The target is a type II toxin-antitoxin system RelE/ParE family toxin from Brevundimonas.

Target sequence: MTRVIWSAGARAELKKAYDYIAVENPAAAERTVARIEAAAEFVARRNIGRIGRRRGTFEKSVIGTRYILIYTRDEGLGETRIVTVLHSSRDYGR

Starting nanobody (VHH) binder, numbered sequentially along the chain: EVQLVESGGGVVQPGGSLRLSCVASRITFGISAMAWYRQTPGNQRDWLATIFRTGLLGYADSVKGRFTVSRDNAKNTVYLQMNSLRPEDTALYYCRDPLYDYWGQGTLVTVSS

The two are predicted to dock like this:
Amino acid sequence: MTRVIWSAGARAELKKAYDYIAVENPAAAERTVARIEAAAEFVARRNIGRIGRRRGTFEKSVIGTRYILIYTRDEGLGETRIVTVLHSSRDYGR
Amino acid sequence: EVQLVESGGGVVQPGGSLRLSCVASRITFGISAMAWYRQTPGNQRDWLATIFRTGLLGYADSVKGRFTVSRDNAKNTVYLQMNSLRPEDTALYYCRDPLYDYWGQGTLVTVSS
Repeated sequence: MTRVIWSAGARAELKKAYDYIAVENPAAAERTVARIEAAAEFVARRNIGRIGRRRGTFEKSVIGTRYILIYTRDEGLGETRIVTVLHSSRDYGR
Repeated sequence: EVQLVESGGGVVQPGGSLRLSCVASRITFGISAMAWYRQTPGNQRDWLATIFRTGLLGYADSVKGRFTVSRDNAKNTVYLQMNSLRPEDTALYYCRDPLYDYWGQGTLVTVSS
């Protein structure tokens, strides 16, 4: 239960997050993306997220950031797939 | 406690190339993210490049196109390939783990004729 797979969409969202933050604060962009990646590794080892809004997904708020991982788990294959990464204030509440 | 050790610094002529290495030890699950910085006397450390676990890359404008960062997870090593070196690239070069804010001791690069 340790393999993390980042979807193409999730990778694109990571790049957007990095680029957005790095305009003003490259060090903060580094920390934020590193924390998002670390959170993905943690949920792969222990499913500590909550049941997500979309059927079949889980959500985990990334501690120390305004980002949320949206992911699925395949217990039979031992895989955790990161579907997307959302910014809680920009992507939330519509 | 993670230890980071840079190597590969030296003296090169303008237009030359060097490859720096950052070896991480005392880590449990490999390198997550690693950044390269450099510092000249009397100045703050300047960010150069970062490579993330997903393969996402970031470069400072001052080195984009000339420097390339890469990683070898089997060796717990991150590399900085520096090409088309200029005298202003002379500095002490550091690697940094941005997640836990660990720094190496630095490796000196001197670019002069």

All structures and binding outcomes here are computed predictions, and none has been measured.

## Variant 1

Problem. Binder Arg53 (CDR2) rests against target Glu41, and binder Arg96 (CDR3) forms a salt bridge with target Glu30. Does p.Arg53Lys/p.Arg96Gly make a weaker binder?

Solution. Yes, it is predicted to be weaker, so the starting design remains the parent sequence. Lys53 gains a salt bridge with Glu41, but Gly96 makes no lasting contact. The loss at Glu30 may outweigh the gain.

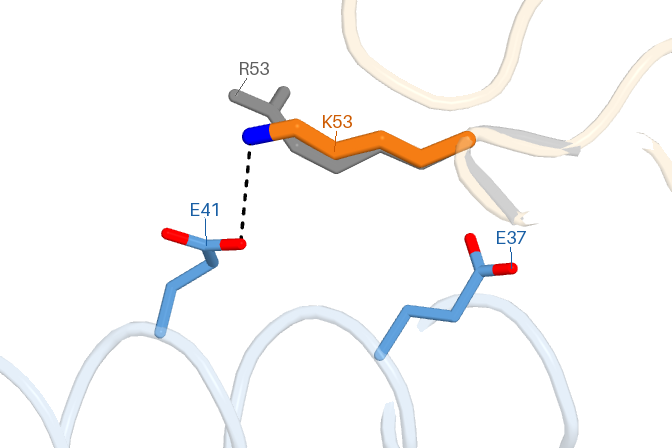
The p.Arg53Lys edit beside target Glu37 and Glu41, with the old side chain gray, the new one orange and target residues blue. Here and below, any dashes link polar atoms that lie close in one sampled model; only those that persist from model to model count as bonds in the text.

## Variant 2

Problem. Binder Thr54 (CDR2) packs against target Trp6, Leu14 and Glu37, hydrogen-bonds to Glu37, and makes backbone hydrogen bonds with Arg11 and Glu37. Evaluate p.Thr54Pro/p.Arg96Tyr, which also replaces the arginine paired with Glu30.

Solution. It probably underperforms the parent sequence by far. No reliable bound arrangement emerges. Proline lacks a backbone NH and could disrupt the loop's hydrogen bonds, though either edit may be responsible.

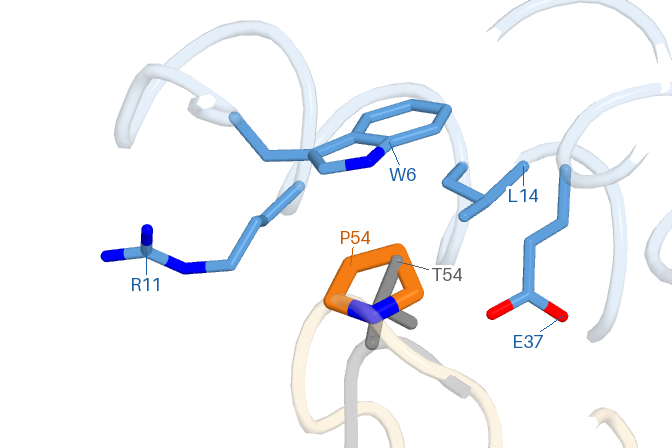
The p.Thr54Pro edit with target Trp6, Arg11, Leu14 and Glu37.

## Variant 3

Problem. Binder Thr54 sits against target Trp6, Leu14 and Glu37, while Gly58 (CDR2) only grazes target Tyr18. What does p.Thr54Lys/p.Gly58Asp do to binding?

Solution. It weakens predicted binding. The binder docks differently, with Lys54 making no steady contact and Asp58 pairing with target Arg45. New charges probably suit the original, partly hydrophobic site poorly.

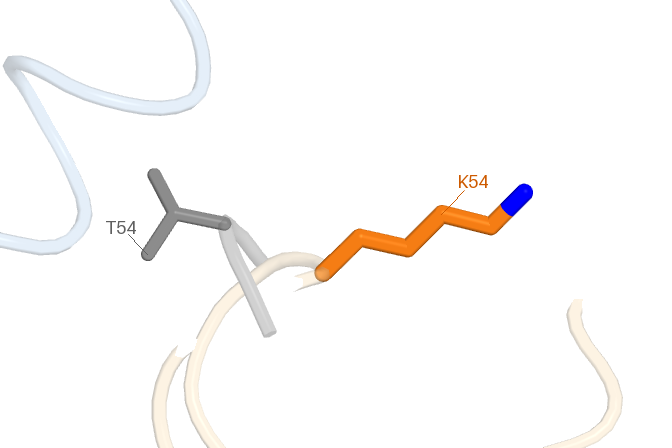
The p.Thr54Lys edit, with the old binder laid onto the new pose and no target residue close enough to draw.

## Variant 4

Problem. Binder Phe29 (CDR1) leans on target Arg45, and Thr54 both packs and hydrogen-bonds near target Trp6. Should we expect p.Phe29Trp/p.Thr54Ala to boost binding?

Solution. No, expect a decline. Trp29 still meets Arg45. Ala54 keeps Trp6 and the backbone bond to Glu37 but loses threonine's other contacts, including Leu14, suggesting that alanine underfills the site.

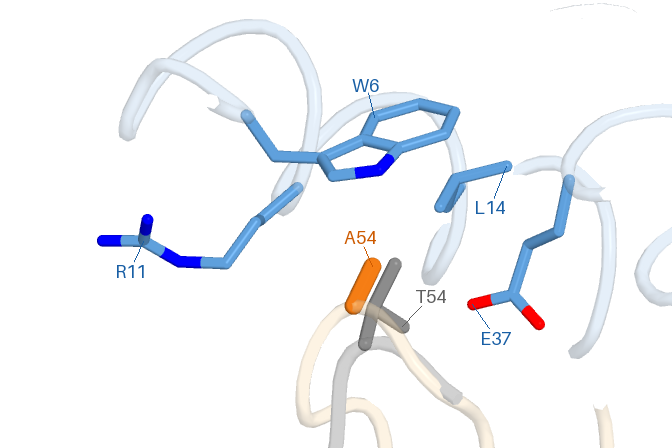
The p.Thr54Ala edit with target Trp6, Arg11, Leu14 and Glu37.

## Variant 5

Problem. Binder Leu56 (CDR2) lies against target Lys15 and Tyr18, and Leu99 (CDR3) against target Ala34 and Arg35. Which binds more tightly, p.Leu56His/p.Leu99Phe or the parent sequence?

Solution. The parent sequence, by a wide predicted margin. The variant cannot be placed confidently on the target. Rigid rings may fit these helical surfaces less well than leucine does.

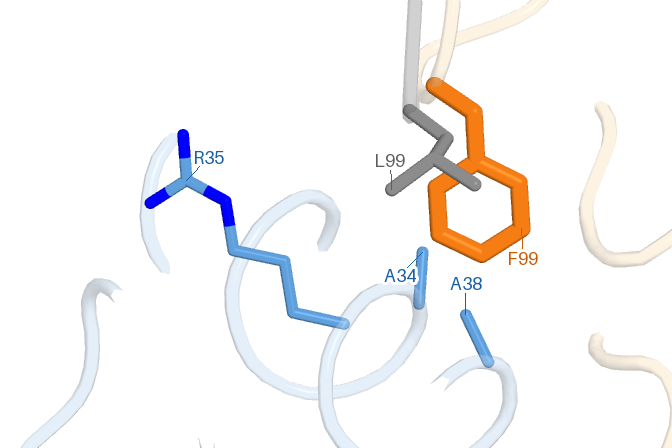
The p.Leu99Phe edit, laid onto the earlier design's pose, with target Ala34, Arg35 and Ala38.

## Variant 6

Problem. Binder Phe52 (CDR2) spans target Tyr18, Glu30, Val33 and Glu37, while Gly58 scarcely reaches Tyr18. Tighter or looser binding after p.Phe52Val/p.Gly58Ser?

Solution. Much looser, as modelled, with no dependable pose. Valine is probably too short to cover the surface under the ring, although serine's part is unknown.

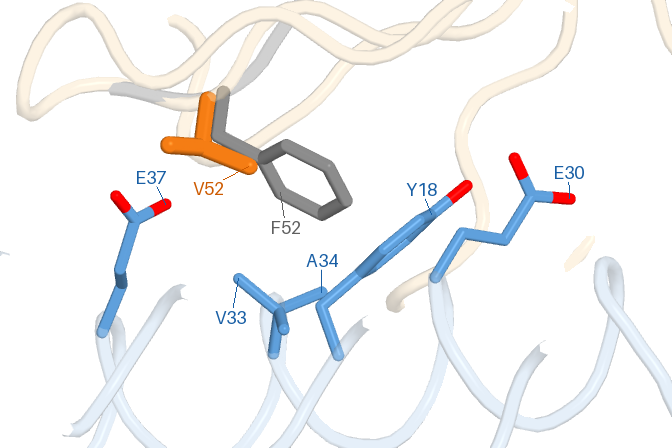
The p.Phe52Val edit with target Tyr18, Glu30, Val33, Ala34 and Glu37.

## Variant 7

Problem. Binder Arg53 touches target Glu41 and makes a backbone hydrogen bond with Glu37. Arg96 pairs with target Glu30 but lies near the like-charged target Arg31. Does p.Arg53Ile/p.Arg96Gln weaken the binder?

Solution. No, it is predicted to be about equivalent, and the parent sequence stays. Ile53 keeps the backbone bond and packs against Glu37, while Gln96 only brushes Glu30. The salt bridge thus looks dispensable here, perhaps offset by the new packing or by relief of repulsion from Arg31.

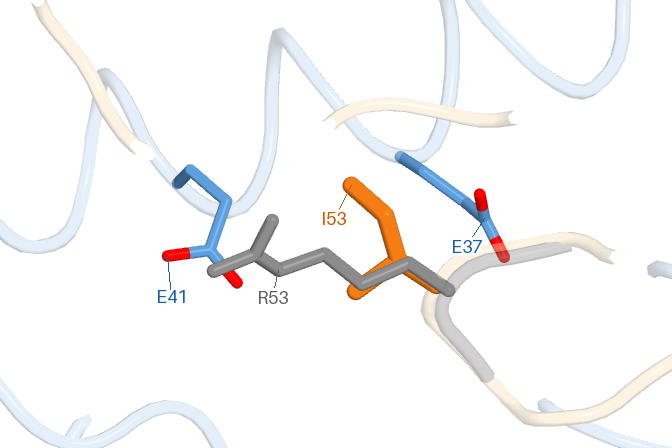
The p.Arg53Ile edit with target Glu37 and Glu41.

## Variant 8

Problem. Binder Phe52 covers target Tyr18, Glu30, Val33 and Glu37, and Leu99 meets target Ala34 and Arg35. Evaluate p.Phe52Tyr/p.Leu99Trp against the parent sequence.

Solution. It probably falls far short. No convincing complex is found. Burying a hydroxyl at 52 or fitting a bulky indole at 99 could each be costly.

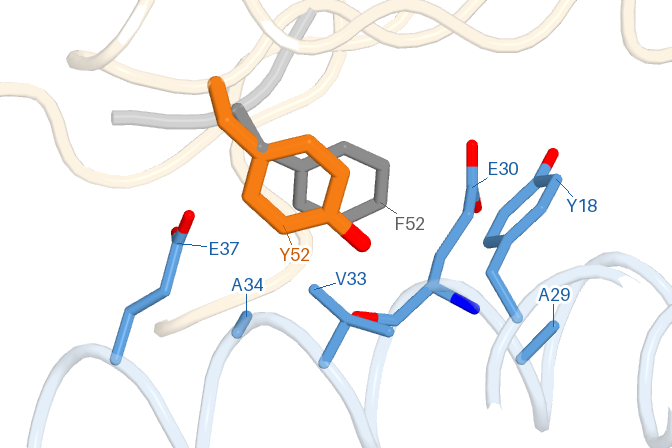
The p.Phe52Tyr edit, laid onto the earlier design's pose, with target Tyr18, Ala29, Glu30, Val33, Ala34 and Glu37.

## Variant 9

Problem. Binder Ala35 (CDR1) hardly touches target Glu30, and Arg53 contacts target Glu37 and Glu41. What does p.Ala35Ser/p.Arg53Ala do to binding?

Solution. It strengthens predicted binding and becomes the parent sequence. Ser35 hydrogen-bonds to Glu30, and Ala53 keeps the backbone bond with Glu37. The hydroxyl plausibly helps satisfy an acid enclosed by the binder, though trimming the arginine may contribute too.

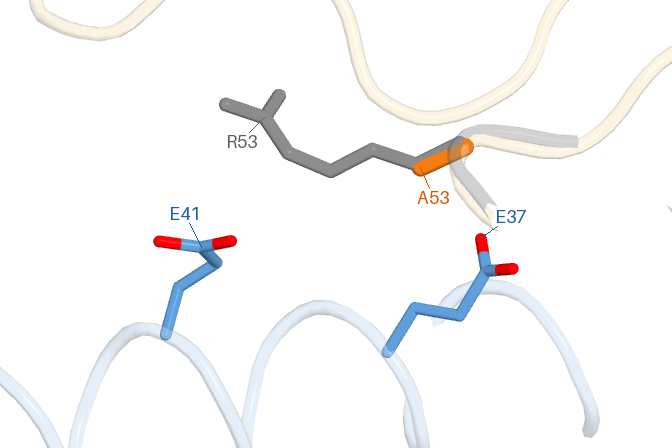
The p.Arg53Ala edit with target Glu37 and Glu41.

## Variant 10

Problem. Binder Thr50 (CDR2) packs against and hydrogen-bonds to target Glu30, the salt-bridge partner of binder Arg96. Should we expect a boost from p.Thr50Ile/p.Arg96Tyr?

Solution. No, a decline is likely. Ile50 packs against Glu30 and target Tyr18, but Tyr96 barely reaches Glu30. Binder Phe52 trades Glu30 and Glu37 for target Leu14. Removing both polar partners at once may leave Glu30 poorly satisfied.

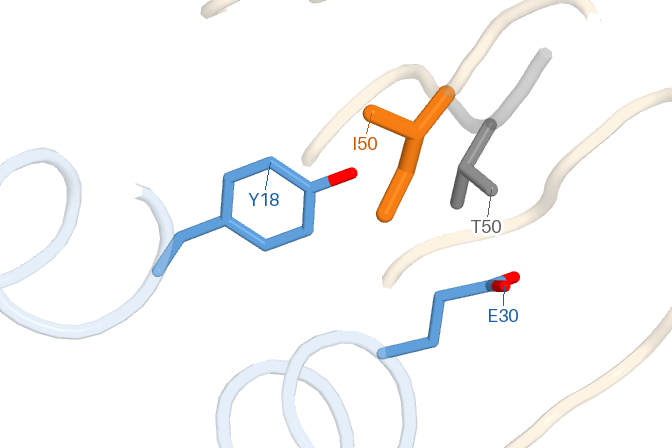
The p.Thr50Ile edit with target Tyr18 and Glu30.

## Variant 11

Problem. Binder Leu56 rests on target Lys15 and Tyr18, with Gly58 at the edge of Tyr18. Compare p.Leu56Arg/p.Gly58Phe with the parent sequence: which binds more tightly?

Solution. The parent sequence is predicted to, by far. The variant's placement is too uncertain to read contacts from. Arg56 might be repelled by target Arg11 and Lys15, and Phe58 might crowd Tyr18.

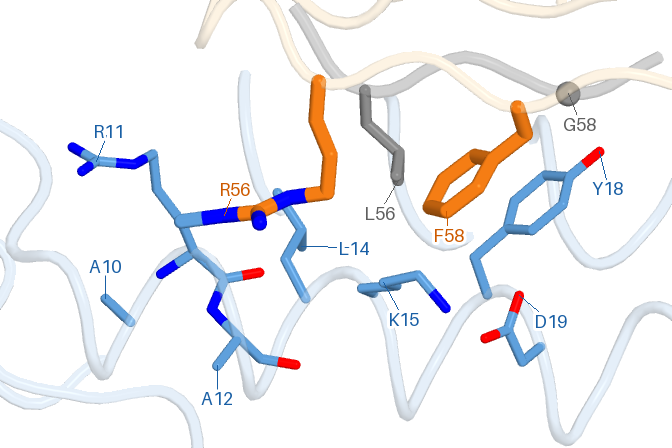
The p.Leu56Arg/p.Gly58Phe edits with target Arg11, Leu14, Lys15, Tyr18 and neighbors.

## Variant 12

Problem. Again, binder Leu56 contacts target Lys15 and Tyr18, and Gly58 skims Tyr18. Tighter or looser after p.Leu56Met/p.Gly58Ala?

Solution. Tighter, by prediction, and both edits join the parent sequence. Met56 keeps leucine's contacts and also reaches target Val33, while Ala58 now packs against Tyr18. A flexible nonpolar chain and an added methyl group probably fill gaps without crowding.

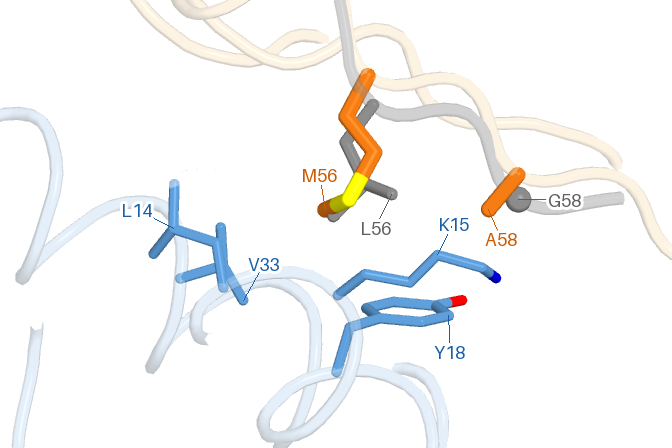
The p.Leu56Met/p.Gly58Ala edits with target Leu14, Lys15, Tyr18 and Val33.

## Variant 13

Problem. Binder Thr54 nestles among target Trp6, Arg11, Leu14 and Glu37, and Pro98 (CDR3) lies against target Glu30. Is p.Thr54Arg/p.Pro98Arg a weaker binder?

Solution. Yes, it is expected to be much weaker, and it yields no trustworthy pose. Despite the nearby glutamates, arginine may be too long for the site at 54, and losing proline may loosen CDR3.

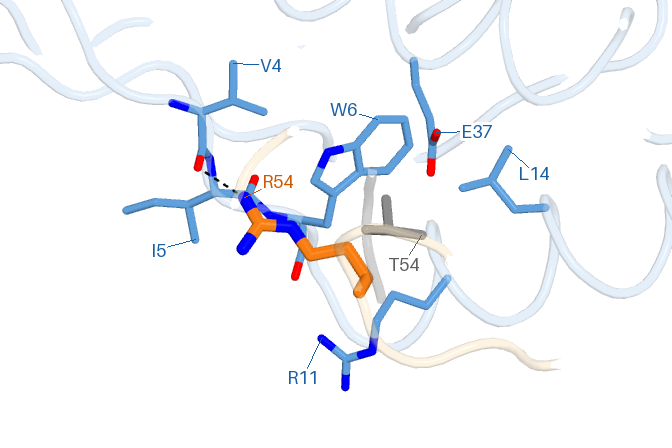
The p.Thr54Arg edit with target Val4, Ile5, Trp6, Arg11, Leu14 and Glu37.

## Variant 14

Problem. Binder Phe52 reaches target Tyr18, Glu30, Val33 and Glu37, and Ala53 packs against Glu37 and bonds to it through the backbone. Evaluate p.Phe52Val/p.Ala53Asn.

Solution. It probably performs far worse than the parent sequence. Val52 retains only Val33 and Glu37, and Asn53 only the backbone bond. Binder Thr54 also loses its backbone bond with target Arg11. A second large drop with Val52 suggests that the ring matters, though neither variant tests it alone.

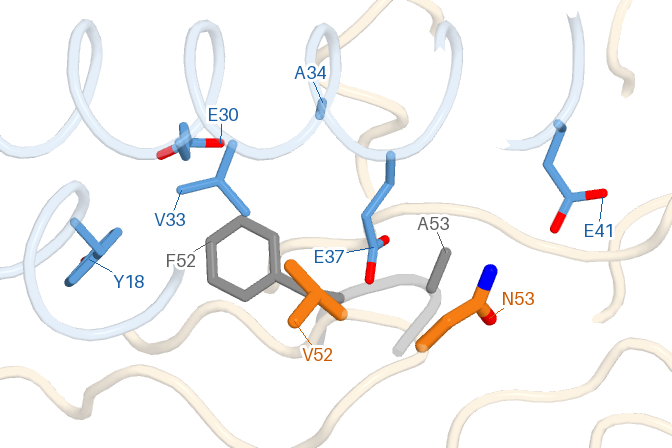
The p.Phe52Val/p.Ala53Asn edits with target Tyr18, Glu30, Val33, Ala34, Glu37 and Glu41.

## Variant 15

Problem. Binder Thr50 hydrogen-bonds to target Glu30. Thr54 hydrogen-bonds to target Glu37 and packs against it, Trp6 and Leu14. What does p.Thr50Phe/p.Thr54Ile do to binding?

Solution. It strengthens modelled binding, and both edits are carried forward. Phe50 covers target Tyr18, Glu30 and Val33. Ile54 packs against Trp6, Arg11 and Leu14 and keeps the backbone bonds with Arg11 and Glu37. Binder Phe52 shifts toward target Leu14 and Lys15. Broader nonpolar packing probably repays the lost hydroxyls, and unlike in variant 10, Arg96 remains to pair with Glu30.

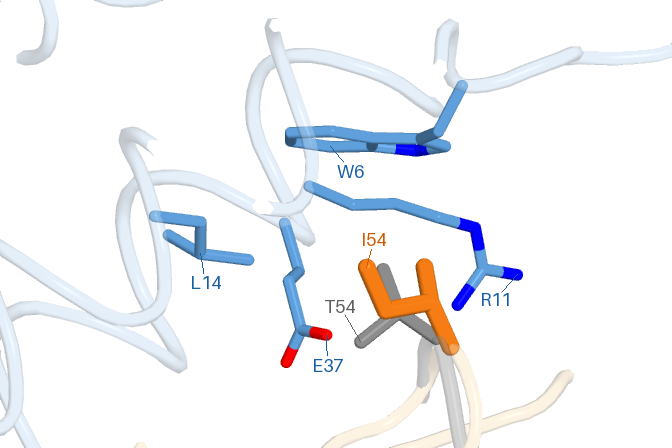
The p.Thr54Ile edit with target Trp6, Arg11, Leu14 and Glu37.

## Variant 16

Problem. Binder Ala58 packs against target Tyr18, and Leu99 against target Ala34, Arg35 and Ala38. Should we expect p.Ala58Gly/p.Leu99Ile to boost binding?

Solution. No, expect a steep decline. Gly58 loses hold of Tyr18, and Ile99 touches only Ala34. Isoleucine branches closer to the backbone and may not reach along the helix as leucine does, but the two losses cannot be weighed separately.

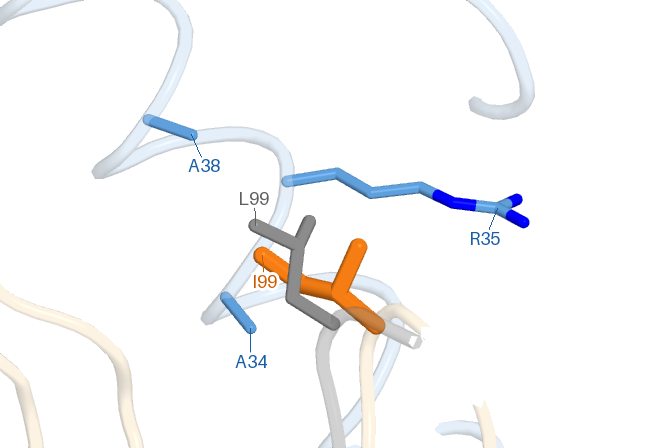
The p.Leu99Ile edit with target Ala34, Arg35 and Ala38.

## What the target wants

The best design is variant 15, which carries p.Ala35Ser/p.Thr50Phe/p.Arg53Ala/p.Thr54Ile/p.Leu56Met/p.Gly58Ala. It has a confidently modelled interface and is predicted to bind far better than the start.

Final sequence: EVQLVESGGGVVQPGGSLRLSCVASRITFGISAMSWYRQTPGNQRDWLAFIFAIGMLAYADSVKGRFTVSRDNAKNTVYLQMNSLRPEDTALYYCRDPLYDYWGQGTLVTVSS

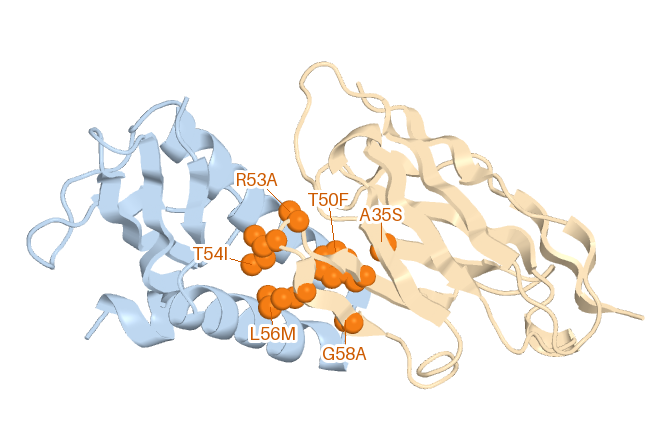
The final complex, with the target pale blue, the binder pale orange and side chains that differ from the start as orange spheres.

Because edits always came in pairs, preferences at single positions are inferences. The predictions favor a nonpolar CDR2 over the target's helical face and adjacent Trp6 strand. That means phenylalanines at binder 50 and 52 over target Tyr18 and Val33, isoleucine at 54 against Trp6 and Leu14, flexible methionine at 56 along Arg11, Leu14 and Lys15, and small alanine at 58 beside Tyr18. In CDR3, they favor keeping Pro98 and Leu99 against the helix around target Ala34.

They also favor surrounding target Glu30 with polar partners, namely binder Ser35, framework Tyr37 and Trp47, and Arg96, although glutamine at 96 is tolerated in one pairing. Backbone hydrogen bonds from binder 53 and 54 hold target Glu37, and alanine suffices at 53.

The predictions disfavor variants with proline, alanine or a long cation at binder 54, valine or tyrosine at 52, histidine or arginine at 56, polar or bulky residues at 58, and aromatics or isoleucine at 99.